Q: What is the starting design, and how does it sit on its target?

A: It is a nanobody against a cyclic-phosphate processing Receiver domain-containing protein from Paenibacillaceae, and it has no reliable predicted pose. All structures and outcomes here are computed, with nothing measured.

Q: These are the sequences, numbered sequentially rather than by an antibody scheme.

Target: MYLFMDDYRPCPPGFKLARDADECLLLLHENPISILSLDYDLGPGQPTGKDVAAAIAGKRLYPREIYLHSSSPEGRRAMYELLYANKPEGVTVHNGPIPEERMREIRKGSER

Starting binder: QVQLVESGGGLVQAGGSLRLSCAASGRTSLINAMAWFRQAPGKEREFVAAVDDGGSTEYADSVKGRFTISRDNAKNTVFLQMNSLKPEDTAVYYCAARLLPLSLSEAENYSYWGQGTQVTVSS

Predicted starting complex, target first:
């Protein structure tokens, strides 16, 4: 399963959407997630993607790959440093969004 | 996903003691912290005490030295030992739980709530 956490962006084809932090954690706990893409800013008064990253690390909920699609450079760096420092063997943490070519490949796979 | 059930409330004379319990069920392995809040008639809900999964605790100033929060991780149960009770402690006491490592004292940080248990302290 591919998981996309964002409070306002459309969910990319081939992904499951989490609109908030709790939903993201529940889906990570309940499902074998191979790709997770996190946003930092989840709206006013809400937890951030850094809080989700802390929960992933603390509860050992790492998927195989993590991408960060935040437009906030400081938010992205905070998530990256926390996730990378605590990552298990075999996990890849990318300091950026899913590359466009890979997004196209995922979409093609979901259309079949 | 997480259900909370409070027990142990009741009527007690000033200076007395009560012990509240809160049992969690469901996705309890995701719980980062559990807390007690209380609400007296005509007042806003206020923080009482909390404990996180690392054992760190926090108390409201009004209950420090009189109340003790503890957690039995094996049973996913949190307790509030209330000693030296005052009429001002009269309230409905709510158990709360959260999944994220946020500030312990803010009600907005808690996603799961029990039904509440009445505590009445008579003078």

Does changing the binder's leucine 99 to phenylalanine, in CDR3, leave binding intact? The leucine has no dependable contacts.

A: Yes, and predicted binding improves, making this the running best. Phe99 rests against the target's Asp22, Leu25 and Leu26. Its broad ring probably covers that leucine patch well enough to settle the pose.

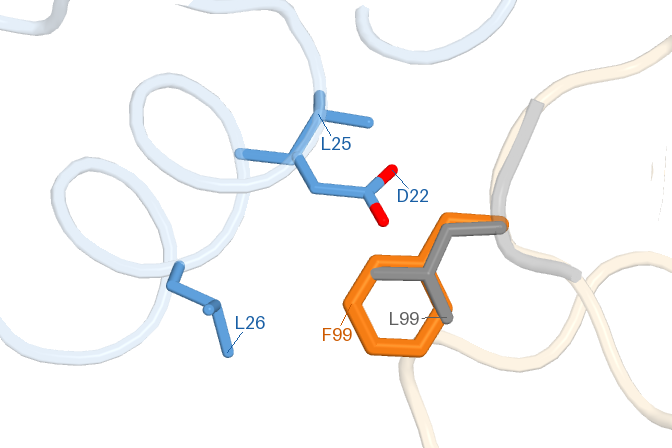
Leucine 99 to phenylalanine near target Asp22, Leu25 and Leu26, with the old side chain gray, the new one orange and target residues blue. Here and below, any dashes link polar atoms that lie close in one sampled model; the text counts only contacts that most of the models share.

Q: In CDR1, Leu30 touches the target's Leu26 and His29. Is leucine 30 to isoleucine tolerated?

A: No, predicted affinity drops sharply and the pose becomes uncertain. Isoleucine branches nearer the backbone, which may not suit the loop as it stands.

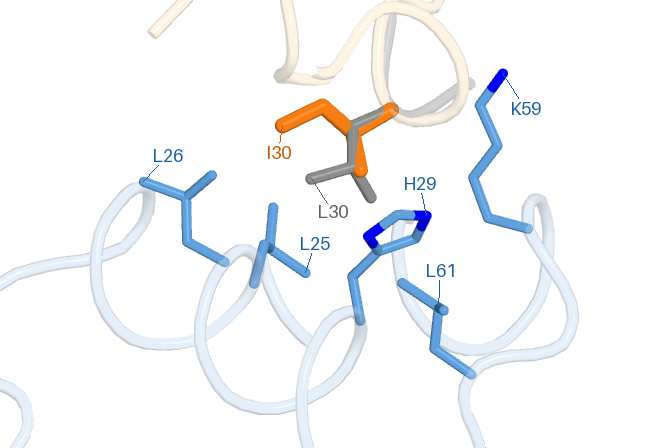
Leucine 30 to isoleucine, overlaid on the earlier pose near target Leu26 and His29.

Q: What about leucine 30 to asparagine, at that same contact? Worth it?

A: Probably not; binding is predicted to fall steeply, with no clear pose. A polar amide is likely a poor partner for the target's Leu26.

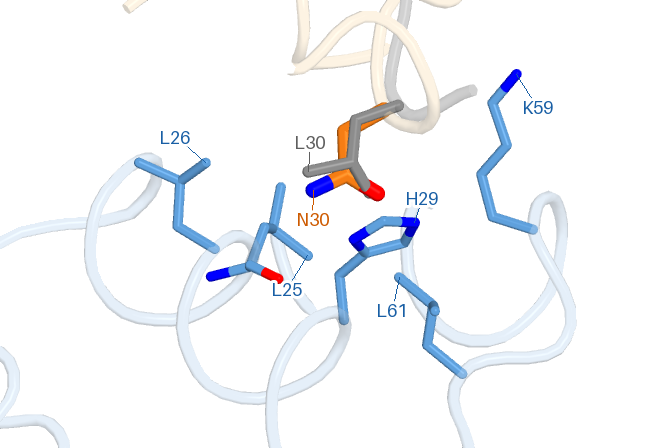
Leucine 30 to asparagine, overlaid on the earlier pose near target Leu26 and His29.

Q: Does leucine 30 to isoleucine with tyrosine 112 to phenylalanine improve recognition? Tyr112, in CDR3, grazes the target's Asp22 and Leu26.

A: No, modelled recognition is much worse and the pose is unresolved. Ile30 alone does likewise, so this says little about Phe112.

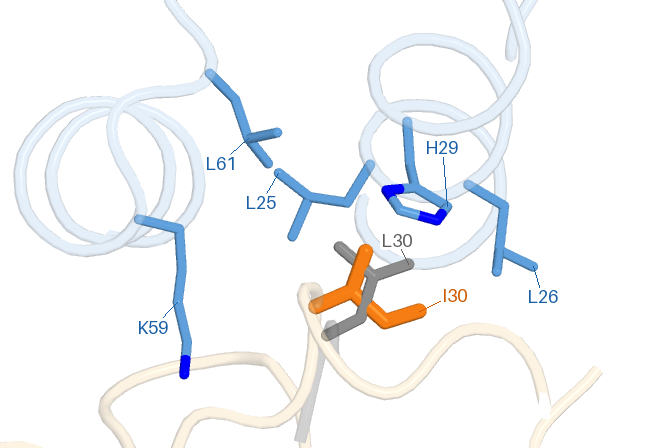
Leucine 30 to isoleucine near target Leu25, Leu26 and His29.

Q: Asn32 in CDR1 brushes the target's Lys59, and Ser111 in CDR3 hydrogen-bonds to its Asp22. Do asparagine 32 to tyrosine and serine 111 to alanine leave binding intact?

A: No, they severely impair predicted binding, leaving no settled pose. Alanine lacks the bonding hydroxyl and tyrosine may crowd the interface; either could be responsible.

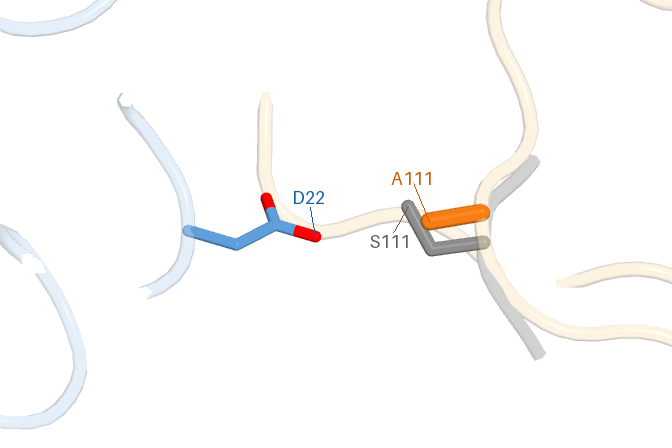
Serine 111 to alanine near target Asp22.

Q: Leu102 in CDR3 lies against the target's Asp51. Is leucine 102 to tyrosine tolerated?

A: No, much of the predicted affinity goes, along with a reliable pose. The ring may not fit there.

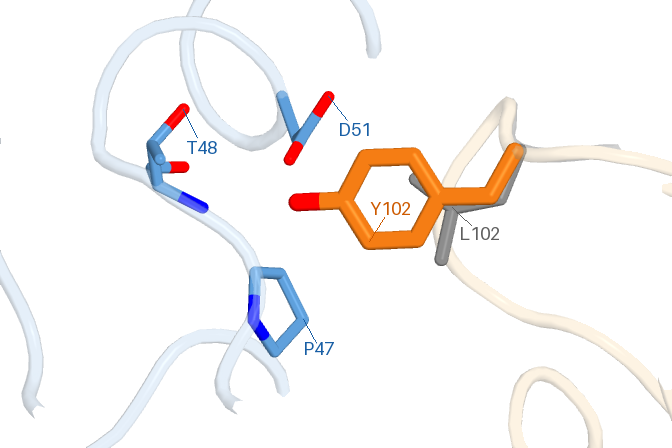
Leucine 102 to tyrosine, overlaid on the earlier pose near target Pro47, Thr48 and Asp51.

Q: Is leucine 102 to methionine worth it, at that Asp51 contact?

A: Probably not; a large loss is predicted, and the placement is uncertain. Methionine is similar in size, so leucine's branched shape may be what matters.

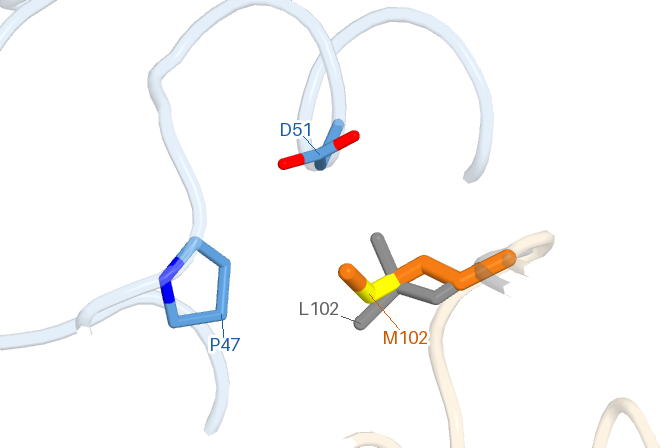
Leucine 102 to methionine near target Pro47 and Asp51.

Q: Does leucine 102 to tryptophan, in the same spot, improve recognition?

A: No, computed recognition worsens greatly, again without a clear pose. Neither rings nor a flexible chain seem to reproduce leucine's fit.

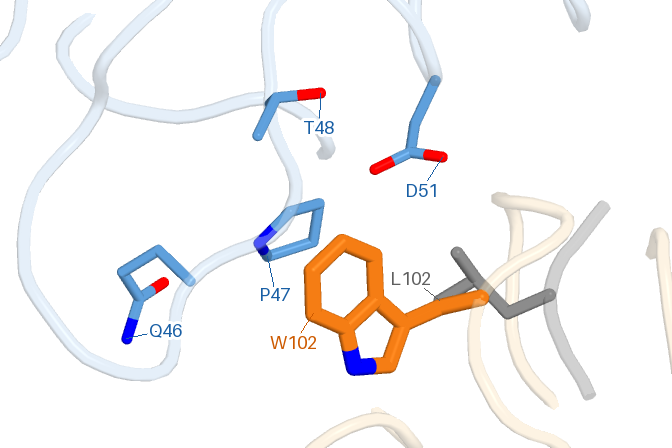
Leucine 102 to tryptophan near target Gln46, Pro47 and Asp51.

Q: Arg27 in CDR1 touches the target's Leu26 and forms a salt bridge with its Glu30, while the binder's Leu30 meets target Leu26 and His29. Do arginine 27 to proline and leucine 30 to isoleucine leave binding intact?

A: Yes, and predicted binding improves greatly, so both enter the running best. Pro27 keeps the Leu26 contact but gives up the salt bridge. Ile30 now reaches the target's Leu25 and Leu61 as well as Leu26 and His29. Since isoleucine fares badly alongside Arg27, proline may shape the loop so that it fits. Proline without Ile30 is untested.

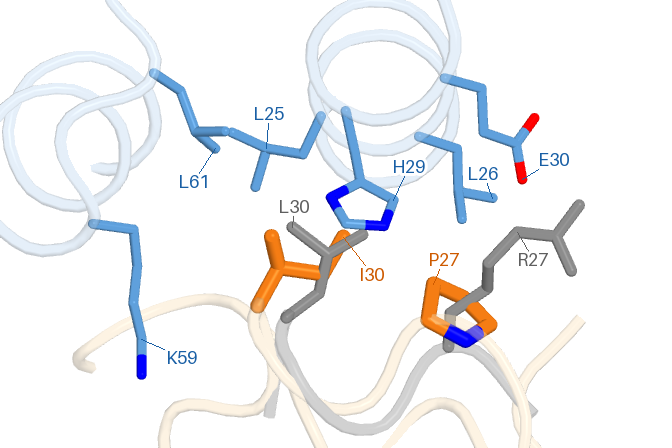
Arginine 27 to proline and leucine 30 to isoleucine near target Leu25, Leu26, His29, Glu30 and Leu61.

Q: Phe99 covers the target's Asp22, Leu25 and Leu26, and Ser111 bonds to that Asp22. Are phenylalanine 99 to tryptophan and serine 111 to histidine tolerated?

A: No, predicted affinity falls heavily and no dependable pose remains. Both side chains grow and may crowd Asp22, but their effects cannot be separated.

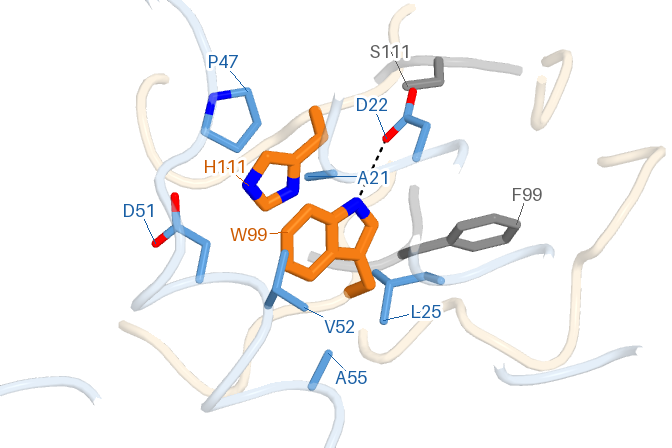
Phenylalanine 99 to tryptophan and serine 111 to histidine near target Asp22 and Leu25.

Q: The backbone of Ser29, in CDR1, hydrogen-bonds to the target's Lys59. Leu100, in CDR3, nestles among target Ala21, Leu25, Pro47, Asp51 and Val52. Are serine 29 to alanine and leucine 100 to phenylalanine worth it?

A: Probably not; predicted binding drops steeply, with the pose in doubt. Alanine could keep a backbone bond, so an overfilled pocket is the likelier cause, though neither change is isolated.

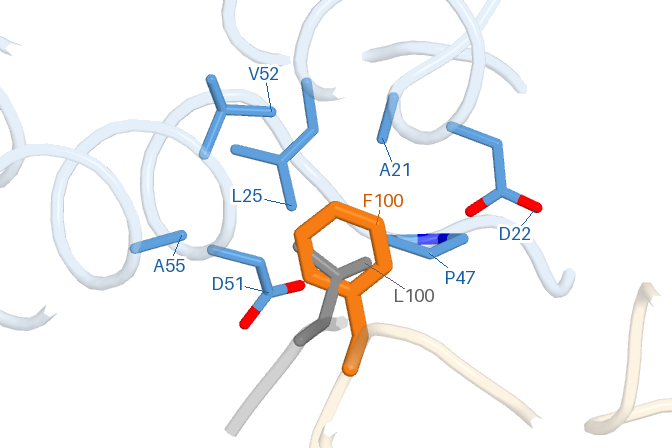
Leucine 100 to phenylalanine near target Ala21, Leu25, Pro47 and Val52.

Q: Pro27 rests on the target's Leu26. Does proline 27 to glutamate improve recognition?

A: No, modelled recognition is far poorer. Glu27 touches target Leu26, His29 and Glu30, putting like charges close together. Repulsion and the loss of proline's rigidity probably both contribute.

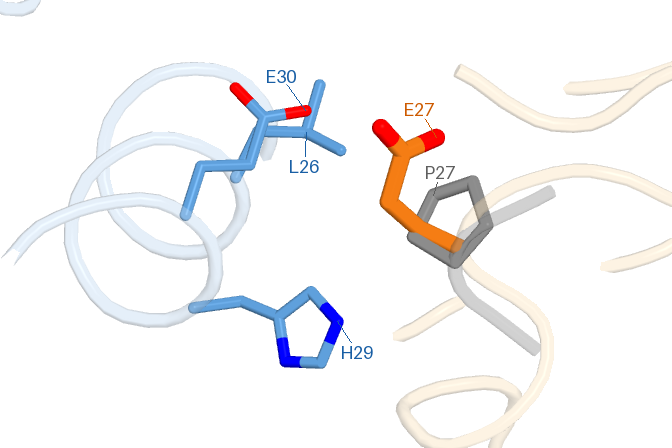
Proline 27 to glutamate near target Leu26, His29 and Glu30.

Q: Arg98 in CDR3 has no lasting target contact. Does arginine 98 to asparagine leave binding intact?

A: Yes, predicted binding is essentially untouched. Asn98 makes no steady contact either, which probably explains it. The running best keeps arginine.

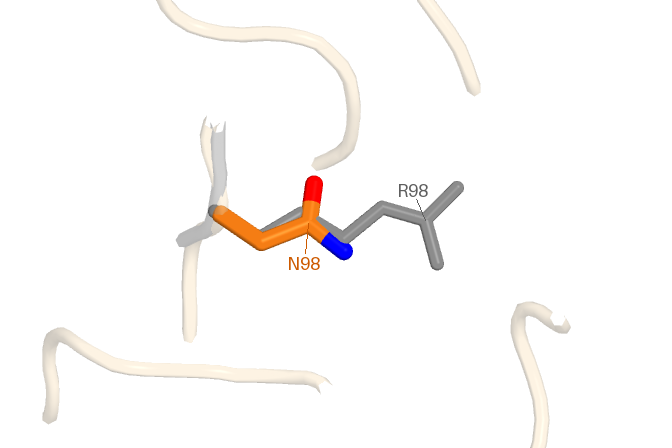
Arginine 98 to asparagine, with no target residue near enough to draw.

Q: Are leucine 100 to tyrosine and serine 111 to glycine tolerated? These remove the pocket-filling leucine and the hydroxyl bonded to the target's Asp22.

A: No, a large loss of affinity is predicted, with no firm pose. An oversized ring, the missing bond or both could explain it.

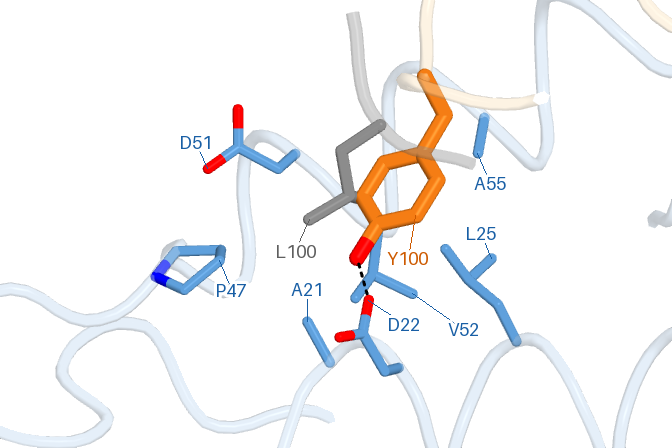
Leucine 100 to tyrosine near target Ala21, Leu25, Pro47 and Val52.

Q: Asp53 in CDR2 forms a salt bridge with the target's Lys59. Is aspartate 53 to threonine worth it?

A: Probably not; binding is predicted to weaken greatly, and the pose becomes unreliable. Neutral threonine cannot form that bridge, which suggests the charge pair helps anchor the binder.

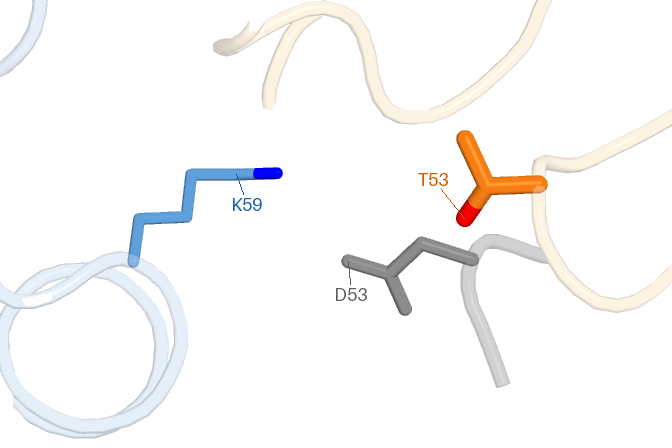
Aspartate 53 to threonine near target Lys59.

Q: Do arginine 98 to asparagine and tyrosine 112 to phenylalanine improve recognition? Arg98 has no steady contact, and Tyr112 skims the target's Asp22 and Leu26.

A: Yes, predicted recognition improves, and both join the running best. Asn98 still has no stable contact, and Phe112 only grazes Asp22. Asn98 alone is neutral, pointing to Phe112 or the combination, but the contacts do not explain the gain.

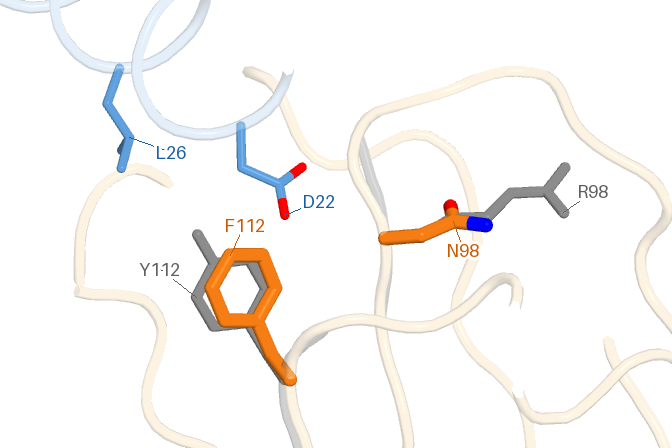
Arginine 98 to asparagine and tyrosine 112 to phenylalanine, with target Asp22 and Leu26.

Q: Do phenylalanine 99 to tryptophan and serine 111 to glycine leave binding intact? Both old residues meet the target's Asp22, and Phe99 also covers its Leu25 and Leu26.

A: No, they badly impair predicted binding, and the pose is unsettled. Shrinking residue 111 does not rescue the Trp99 design, but it also removes a hydrogen bond, so the cause stays ambiguous.

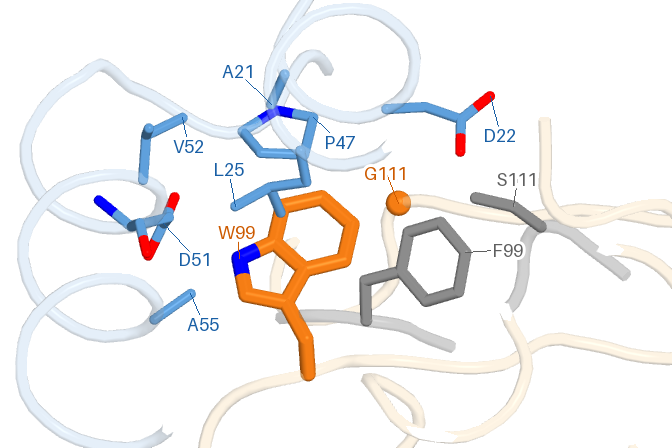
Phenylalanine 99 to tryptophan and serine 111 to glycine near target Asp22 and Leu25.

Q: Ile30 sits against the target's Leu25, Leu26, His29 and Leu61, and Asp53 pairs with its Lys59. Are isoleucine 30 to valine and aspartate 53 to glycine tolerated?

A: No, computed affinity falls sharply, without a trustworthy pose. Losing the salt bridge may be enough, as the threonine design suggests, so valine's share is unknown.

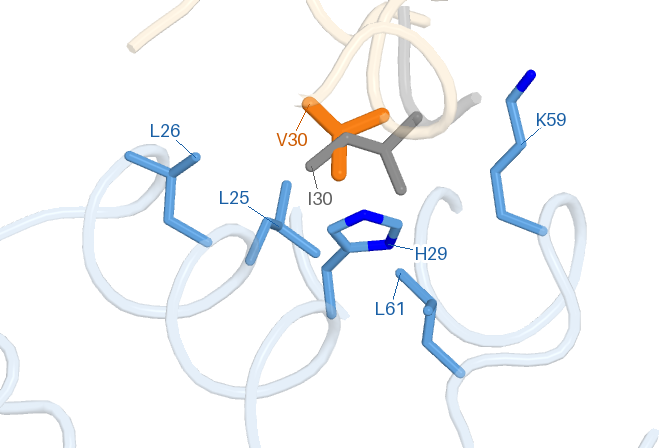
Isoleucine 30 to valine, overlaid on the earlier pose near target Leu25, Leu26, His29 and Leu61.

Q: Glu108 in CDR3 makes no persistent target contact. Is glutamate 108 to arginine worth it?

A: Probably, yes. A gain in binding is predicted, and this becomes the running best. Arg108 has no steady contact either, so contacts offer no explanation. The charge reversal might suit the target's acidic residues from a distance.

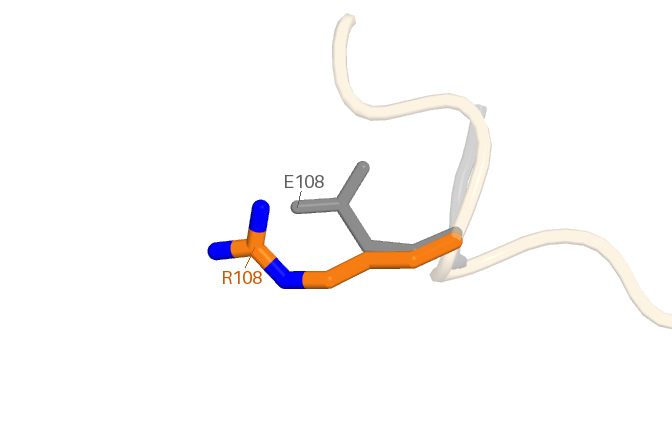
Glutamate 108 to arginine, with no target residue near enough to draw.

Q: Which design is best overall?

A: That one, carrying Pro27, Ile30, Asn98, Phe99, Arg108 and Phe112. Its modelled interface is confident, and it is predicted to bind far better than the start.

Final binder: QVQLVESGGGLVQAGGSLRLSCAASGPTSIINAMAWFRQAPGKEREFVAAVDDGGSTEYADSVKGRFTISRDNAKNTVFLQMNSLKPEDTAVYYCAANFLPLSLSEARNYSFWGQGTQVTVSS

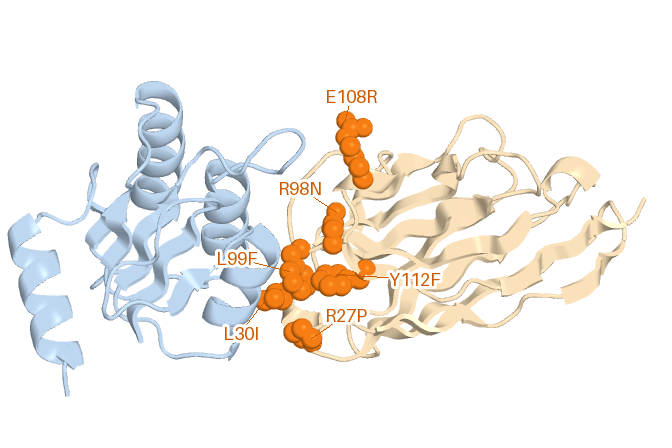
The final complex, with the target pale blue, the binder pale orange and side chains that differ from the start as orange spheres.

Q: What does this target want from a binder?

A: The predictions favor closely fitting nonpolar side chains on its largely helical face. From the binder, that means Phe99 and the Pro27 and Ile30 pair around the target's Leu25 and Leu26, Leu100 in the neighboring pocket, Pro101 on target Ala54, and Leu102 on target Asp51.

They also favor polar anchors. The target's Lys59 takes a salt bridge from the binder's Asp53 and backbone hydrogen bonds from Ser29 and Ile31, while the target's Asp22 bonds to Ser111. Arg108 and the Asn98 and Phe112 pair help for less clear reasons.

The predictions argue against an acid at binder position 27, asparagine at 30, isoleucine at 30 without Pro27, losing the charge at 53, and rings or methionine at 102. Tryptophan at 99, rings at 100 and replacements for Ser111 also look risky, though each appears only alongside another change.